Researcher: A phenylalanine near the C-terminus of the target, an HK97 gp10 family phage protein, marks one end of this site, where both ends of a 67-residue minibinder gather.

The target sequence is: MSQTINIPLSGRGIERLIREAENRKNRLQERTAVFLDRVAQEGMERASVKFSQAVYDGTNDVSVTVEPRGNNVRAVVATGGATLFIEFGTGVTYPDDHPEAEELGMKRGEYGQGHGKQHSWGYYDDPGTNGVLKEKKNGGFVVITHGNPANMPMYETVKELQDRLTEIAKEVFS

The starting binder is: QIRLTEEDPPRFVLVYSERGDSDSDGEGPLKKYDLSSLSLGDSDPNLRMILFIRPTPAFLRKAALSL

The predicted pose of the binder on its target:
């Protein structure tokens, strides 16, 4: 048993199908860029807030930006000397609870140039959140810290973005 | 309508690098760097932590079907 479908085959019919395919491709590329921009912008905003609220003894010099990396990639970039210490924590007083720490080689006590194995130490910088300024015998000051927790601003941002993806996609690809 | 499942989300890649490292699009495995030599309290402004956001082929296929 067969069914016959009469579809006119012409140069104009083929050209129309090619144009329609190109239009769909172009729209997909455009909507995908909008989607990636939305996700990256939310990531930057969320991470910026979380870094600014971090518990950290020292200068919090972290800034967060979005960088385009071609048509199909965006980067949320955290920059600053405190970035990894805020993310993964310092010292051994606080729990080692960053879910990615082992894979990334950032477990407590395994980084930080010897101080990472200490419960407390002194340094010469801003006291930050919990540092205690202490006067030395010969004048001058040192800040005493017990380290900081893993604040996880980038990790938590990723988890929050993952929970947002379906809603953003519905808005962009409608 | 878009039918996106959580099984096909855009790929997120969390990496960190020193300034001047590869500007790859996060297509490789996560990189590990030995930071044991860094002093706590001494910052290095060249260090960065990067979240790459890119679609998977599965995500793109589903998005295309919605158009």
């Amino acid at each position: 048993m067969s069914q016959t479908i009469n579809i006119p085959l012409s140069g104009r019919g083929i050209e129309r199908l090619i144009r329609e395919a190109e239009n769909r491709k172009n729209r997909l590329q455009e909507r995908t860029a909008v989607f990636l921009d939305r996700v990256a912008q939310e990531g930057m905003e969320r991470a910026s807030v979380k870094f600014s609220q971090a518990v950290y003894d020292g200068t919090n010099d972290v800034s967060v930006t979005v960088e385009p990396r071609g048509n199909n990639v965006r980067a949320v970039v955290a920059t600053g000397g405190a970035t990894l210490f805020i993310e993964f924590g310092t010292g051994v007083t606080y729990p080692d609870d960053h879910p990615e720490a082992e894979e990334l080689g950032m477990k407590r006590g395994e980084y930080g140039q010897g101080h990472g194995k200490q419960h407390s130490w002194g340094y010469y910088d801003d006291p930050g959140t919990n540092g205690v300024l202490k006067e030395k015998k010969n004048g001058g000051f040192v800040v005493i810290t017990h380290g900081n927790p893993a604040n996880m601003p980038m990790y938590e941002t990723v988890k929050e973005l993952q929970d947002r993806l379906t809603e953003i996609a519905k808005e962009v690809f409608s | 309508q878009i039918r996106l499942t959580e099984e096909d989300p855009p790929r997120f890649v969390l990496v960190y690098s020193e300034r001047g490292d590869s500007d790859s699009d996060g297509e490789g495995p996560l990189k590990k760097y030995d930071l044991s030599s860094l002093s706590l309290g001494d910052s290095d402004p060249n260090l960065r932590m990067i979240l790459f956001i890119r679609p998977t082929p599965a995500f793109l296929r589903k998005a295309a079907l919605s158009l």

How do they fit together?

Modeller: That phenylalanine is target F173. The binder's second strand pairs with a target strand, its first strand and helix lie against target helices, and a long loop reaches toward target Q113. All structures and binding outcomes here are predicted, not measured.

Researcher: The first round is L67Y. Binder L67 rests against target R27 and L28. What is the expected binding outcome?

Modeller: Probably unchanged binding, so the start remains the running best. The tyrosine keeps target R27 and exchanges L28 for R31 and F173, apparently an even trade.

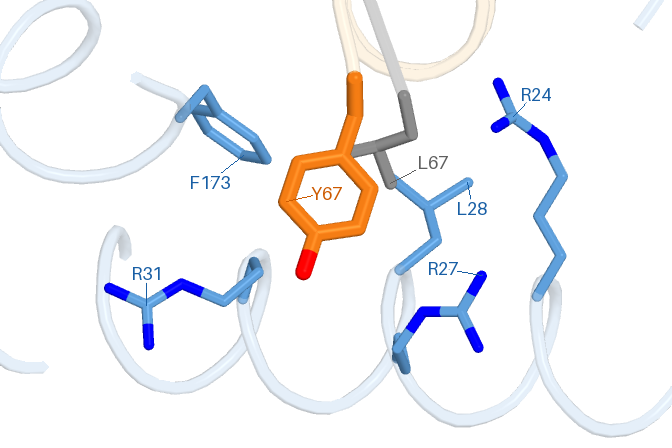
L67Y near target R27, L28, R31 and F173, with the old side chain gray, the new one orange and target residues blue. Dashes in these pictures mark polar contacts in a single prediction; the text counts only contacts that most of the models share.

Researcher: Binder L35 touches target L84, M106 and Y111, and binder R54 touches target V73. Is L35K/R54F expected to enhance or reduce affinity?

Modeller: It is expected to do neither, and is set aside. F54 still meets target V73, while K35 has no stable partner and its loop loses backbone hydrogen bonds to target Q113. Those contacts may matter little, unless the two mutations offset each other.

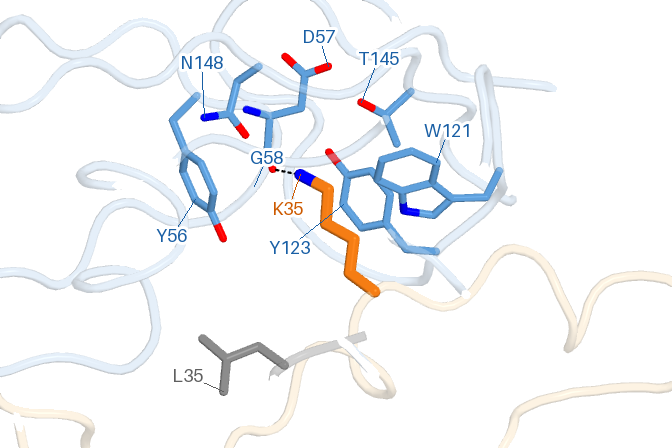
L35K, with the old binder overlaid on the new pose and target Y56, W121 and Y123 shown.

Researcher: Binder F59, in the helix, contacts target F35 and F173. Does F59W impair binding?

Modeller: No, predicted binding is left intact, and F59 stays. Tryptophan meets the same aromatic pair, so its larger ring seems to fit without adding anything useful.

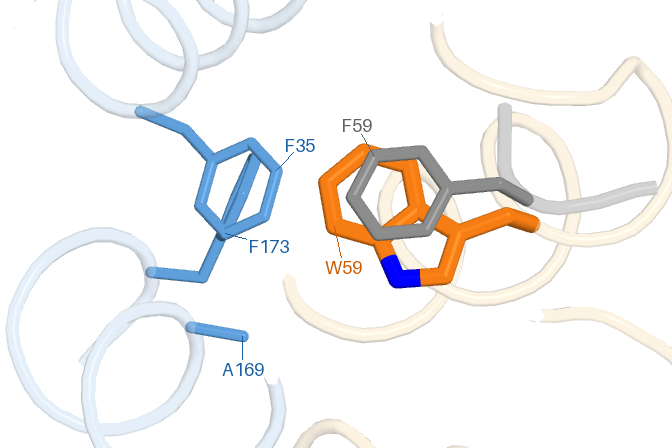
F59W beside target F35, A169 and F173.

Researcher: Binder K32 hydrogen-bonds to the backbone of target E103 and leans on L104. What should we expect from K32Y?

Modeller: Probably the same binding, so the running best stands. Tyrosine retains target L104 but gives up the hydrogen bond, which suggests that bond is dispensable.

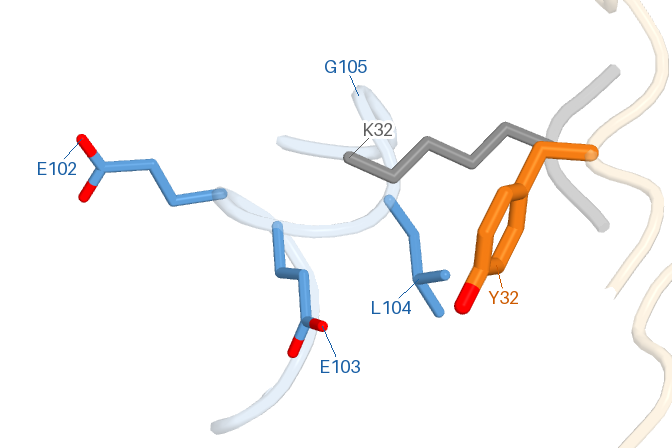
K32Y beside target E103 and L104.

Researcher: Binder P9, in a loop, only grazes target L165. Is P9K likely to raise or lower affinity?

Modeller: It is expected to raise it, and becomes the running best. Lysine lies against target L165 and hydrogen-bonds to the backbone of Q162. Binder I2 and L4 also gain contacts with target K170 and T166, respectively, so the whole N-terminal stretch may sit better on that helix.

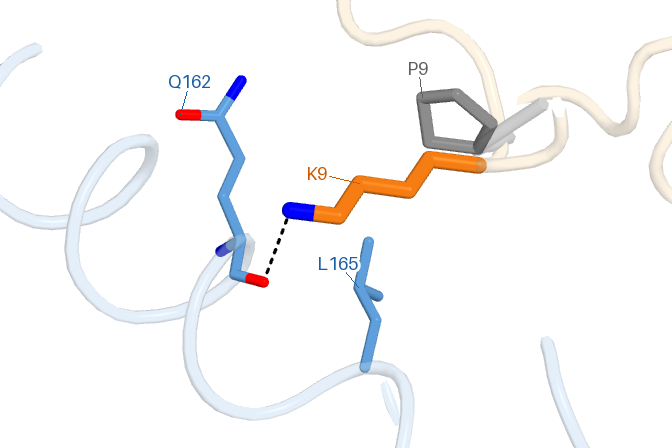
P9K beside target Q162 and L165.

Researcher: In that design, binder L35 touches target M106 and Y111. Does L35D impair binding?

Modeller: No, modelled binding holds level, and L35 is retained. Aspartate merely skims the target loop from Q113 to G116. With either charge tolerated, the leucine's hydrophobic contacts probably contribute little.

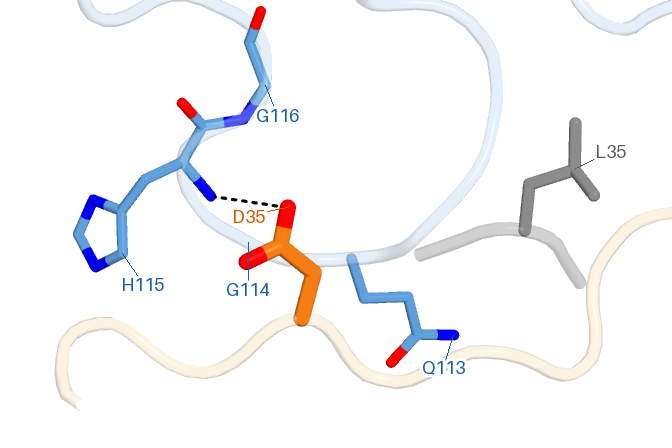
L35D near target Q113 to G116, with the old binder overlaid on the new pose.

Researcher: Binder L30 brushes target L104, and binder A63 sits against target F173. What is the expected outcome of L30P/A63M?

Modeller: Probably improved binding, and both mutations join the running best. P30 has no persistent target contact in this model, while M63 stays on target F173. Methionine may cover the ring more fully, or proline may stiffen its loop, but neither can be credited separately.

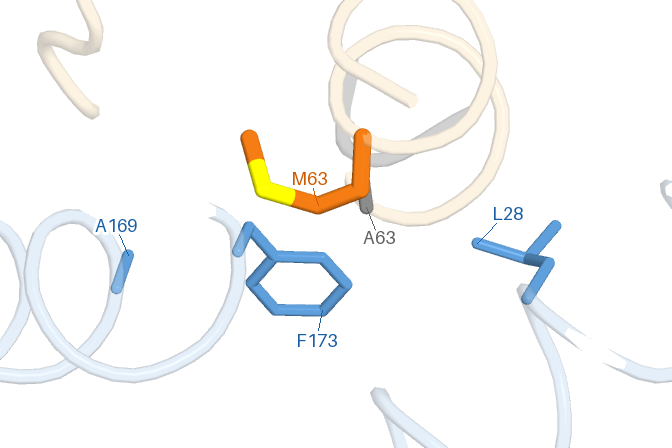
A63M among target L28, A169 and F173.

Researcher: Binder F52, on the second strand, lies over target R69 and A75. Is F52L expected to be affinity-enhancing or affinity-reducing?

Modeller: Expected to be reducing, so F52 stays. Leucine keeps target A75 but loses R69. A flat ring probably covers this face of the target sheet better than a smaller, branched side chain.

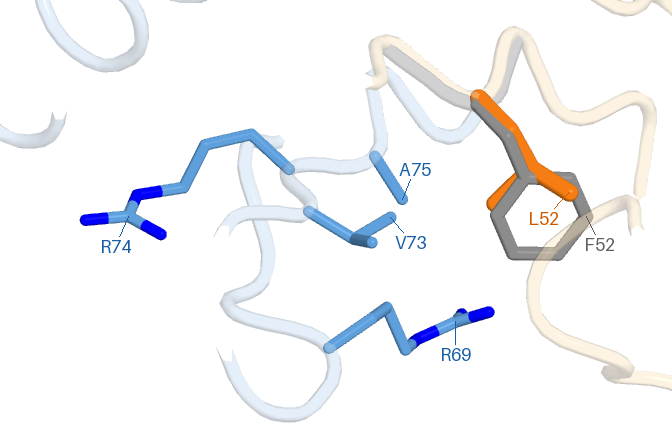
F52L beside target R69 and A75.

Researcher: Binder L67 now touches target F173 as well as R27 and L28. Does L67Y impair binding in this background?

Modeller: Yes, predicted binding is impaired, and leucine stays. Tyrosine adds target R31, but binder P55 and L60 lose target T32. The same mutation is neutral in the starting design, so perhaps M63 now leaves less room for a ring near target F173.

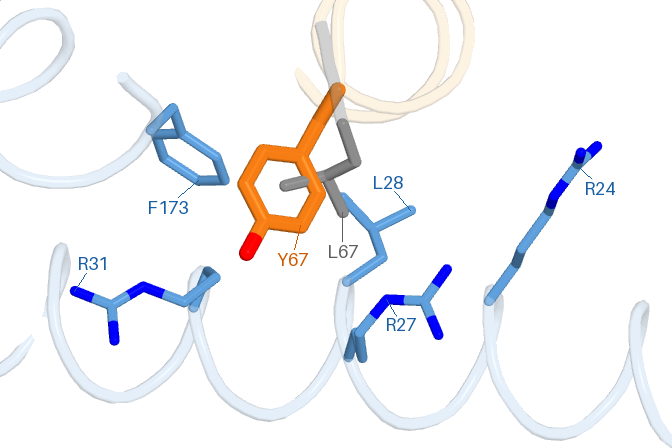
L67Y among target R27, L28, R31 and F173.

Researcher: Binder I53 nestles against target V39 and A40, and its backbone pairs with target R74. What is the expectation for I53W?

Modeller: Probably diminished binding, so it is dropped. Tryptophan reaches target T32, F35, L36 and F173 instead, and its backbone pairs with N72. The pose shifts, and binder M49 loses its backbone bond to target A78. The ring seems too bulky to preserve the original strand pairing.

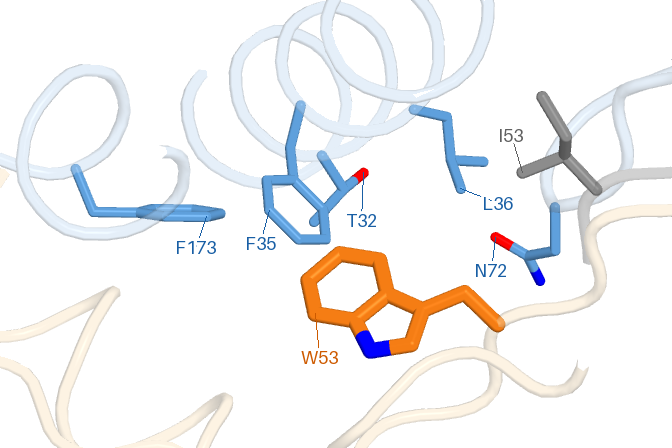
I53W near target T32, F35, L36, N72 and F173, with the old binder overlaid on the new pose.

Researcher: Binder L40, in the long loop, contacts target Y56, F85 and W121. Should L40D enhance or reduce affinity?

Modeller: Neither, by prediction, and the running best stands. Aspartate leaves those aromatics for target H115 and a hydrogen bond to the backbone of G116. The loop may be adaptable enough to settle elsewhere.

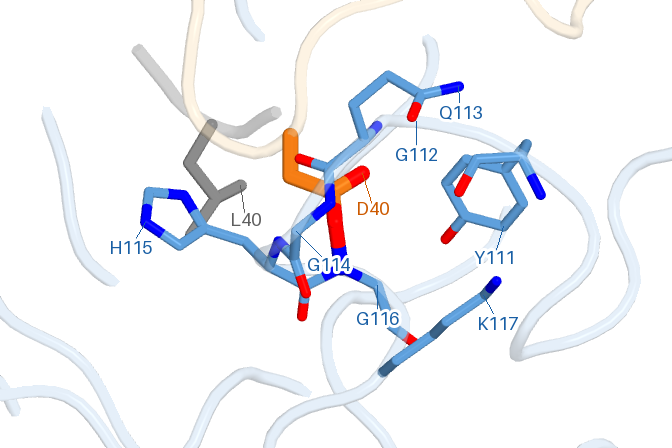
L40D near target H115 and G116, with the old binder overlaid on the new pose.

Researcher: Binder F12 sits among target V39, V158, L161, Q162 and L165. Binder M49 pairs with target A78 and touches T83, L84, E87, F88 and M154. Does F12P/M49Y impair binding?

Modeller: Yes, binding is predicted to suffer, and neither is kept. Y49 preserves the methionine's contacts, whereas P12 retains only target V158. Proline removes both a large hydrophobic ring and a strand's backbone NH, making it the likelier cause, though this round cannot separate the two.

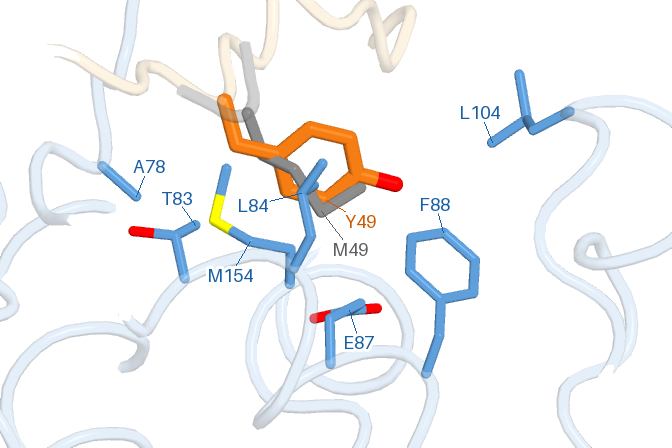
M49Y among target A78, L84, E87, F88 and M154.

Researcher: Binder S37 makes only glancing contact with target Q113. What is the likely outcome of S37E?

Modeller: Binding is expected to be unchanged, so serine stays. Glutamate is just as peripheral, and its charge probably faces solvent.

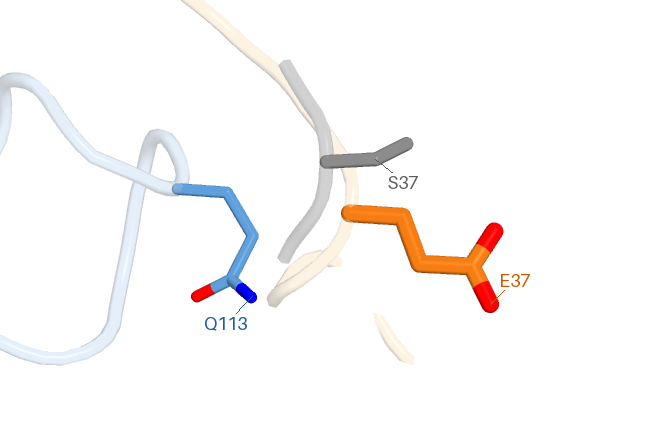
S37E beside target Q113.

Researcher: Back at binder L40, against target Y56, F85 and W121, is L40E expected to strengthen or weaken binding?

Modeller: Expected to do neither, and it is not adopted. Glutamate holds only target F85, perhaps through its methylene groups, and losing the other rings has no evident cost.

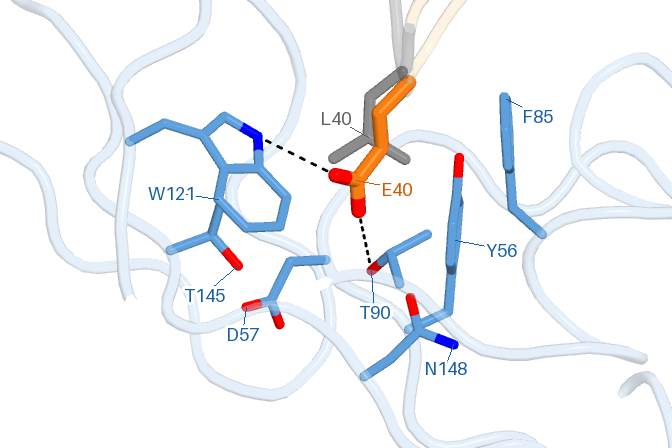
L40E near target Y56, F85 and W121.

Researcher: Binder R19 grazes target T79, while binder I53 meets target V39 and A40. Does R19Y/I53D impair binding?

Modeller: Yes, predicted binding is far worse, and the pair is discarded. Y19 finds no lasting partner. D53 keeps the backbone bond to target R74 but loses V39 and A40. Putting a charge in that hydrophobic spot is the plausible cause, although R19Y may contribute.

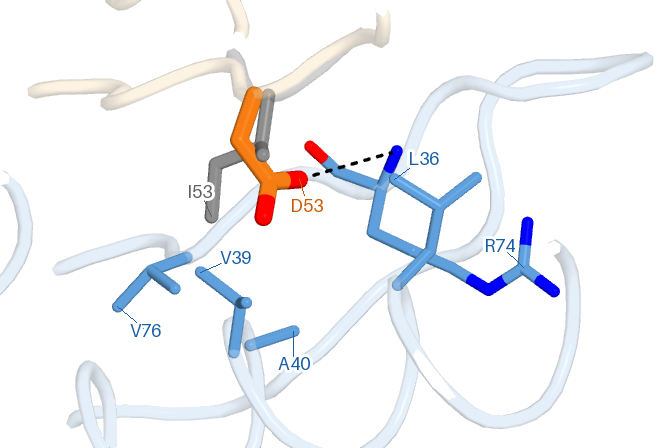
I53D among target L36, V39, A40, R74 and V76.

Researcher: L40A shortens the binder side chain that meets target Y56, F85 and W121. What outcome is expected?

Modeller: Probably unchanged binding, so L40 remains. Alanine makes no consistent target contact. Together with the acidic variants, this suggests that leucine gains little from the aromatic patch.

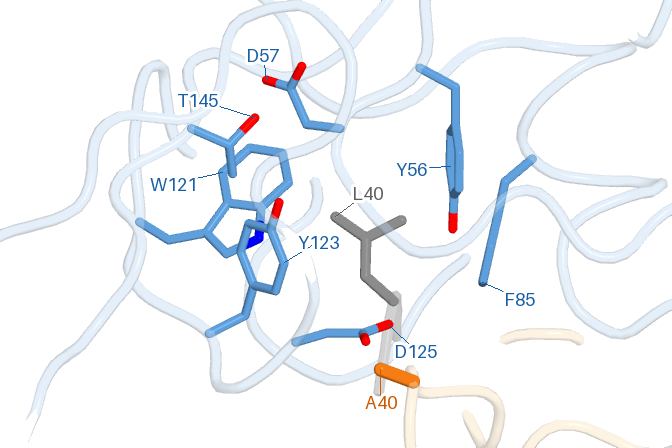
L40A near target Y56, F85 and W121.

Researcher: Binder Y16, on the first strand, touches target L84, L104 and M106 and hydrogen-bonds to the L104 backbone. Is Y16R expected to enhance or reduce affinity?

Modeller: Expected to reduce it, so tyrosine stays. Arginine keeps the hydrogen bond and target L84 and M106, but no longer rests against L104. This nonpolar patch probably suits a ring better than a flexible, charged chain.

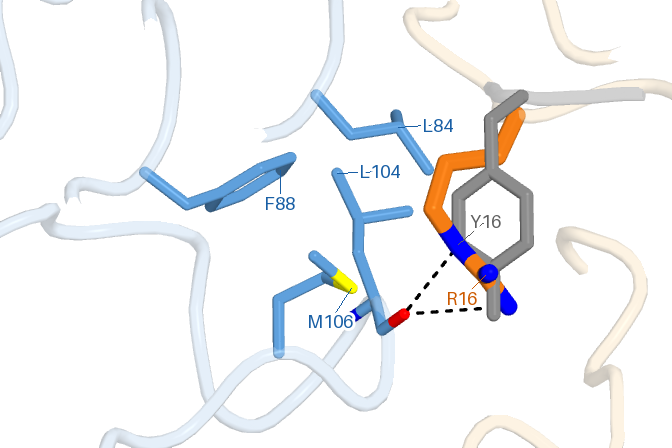
Y16R among target L84, F88, L104 and M106.

Researcher: Binder V15, on the same strand, has no regular contact with the target. Does V15R impair binding?

Modeller: No, it improves predicted binding and becomes the running best. Arginine only brushes target L104, which does not explain the gain. Elsewhere, binder Q1 picks up target K170, binder L14 picks up target Y155, and binder D25 replaces F52 against target R69, so the effect may be indirect.

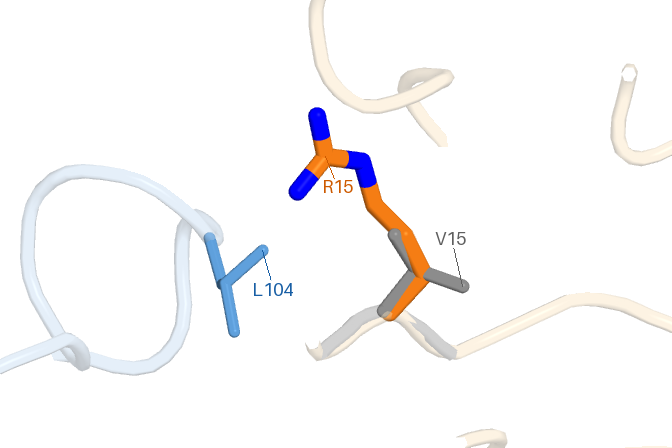
V15R beside target L104.

Researcher: Which design is best overall?

Modeller: The one carrying P9K/V15R/L30P/A63M. It is predicted to bind far better than the start, with a confidently modelled interface.

Its sequence is: QIRLTEEDKPRFVLRYSERGDSDSDGEGPPKKYDLSSLSLGDSDPNLRMILFIRPTPAFLRKMALSL

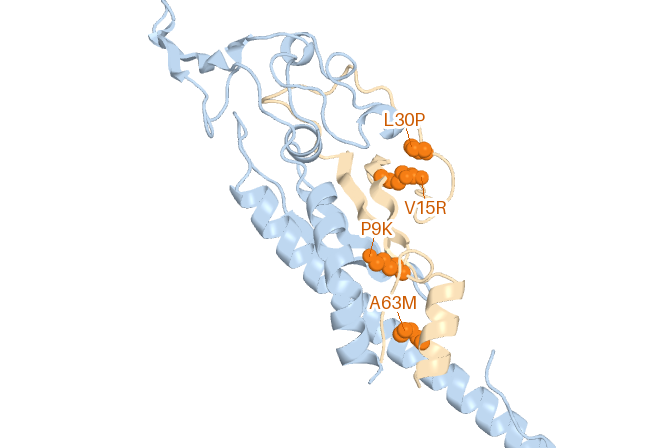
The final complex, with the target pale blue, the binder pale orange and the side chains that differ from the start as orange spheres.

Researcher: What does this target want from a binder?

Modeller: The predictions favor a paired strand, with the backbones of binder M49, L51 and I53 bonded to target A78, V76 and R74. They prefer a compact hydrophobic side chain at binder position 53 and aromatic rings at 52 and 16. Binder F12 probably anchors the first strand against the target helices, though that evidence comes from a double mutation.

Around this core, they favor binder lysine at 9, arginine at 15, and proline at 30 together with methionine at 63. Either phenylalanine or tryptophan serves at 59, against target F35 and F173. Binder loop positions 32, 35, 37 and 40 tolerate the substitutions tried without benefiting.

The predictions argue against bulk at binder position 53, leucine at 52, arginine at 16, and tyrosine at 67 in the improved background. Charge at 53 and proline at 12 are probably also best avoided.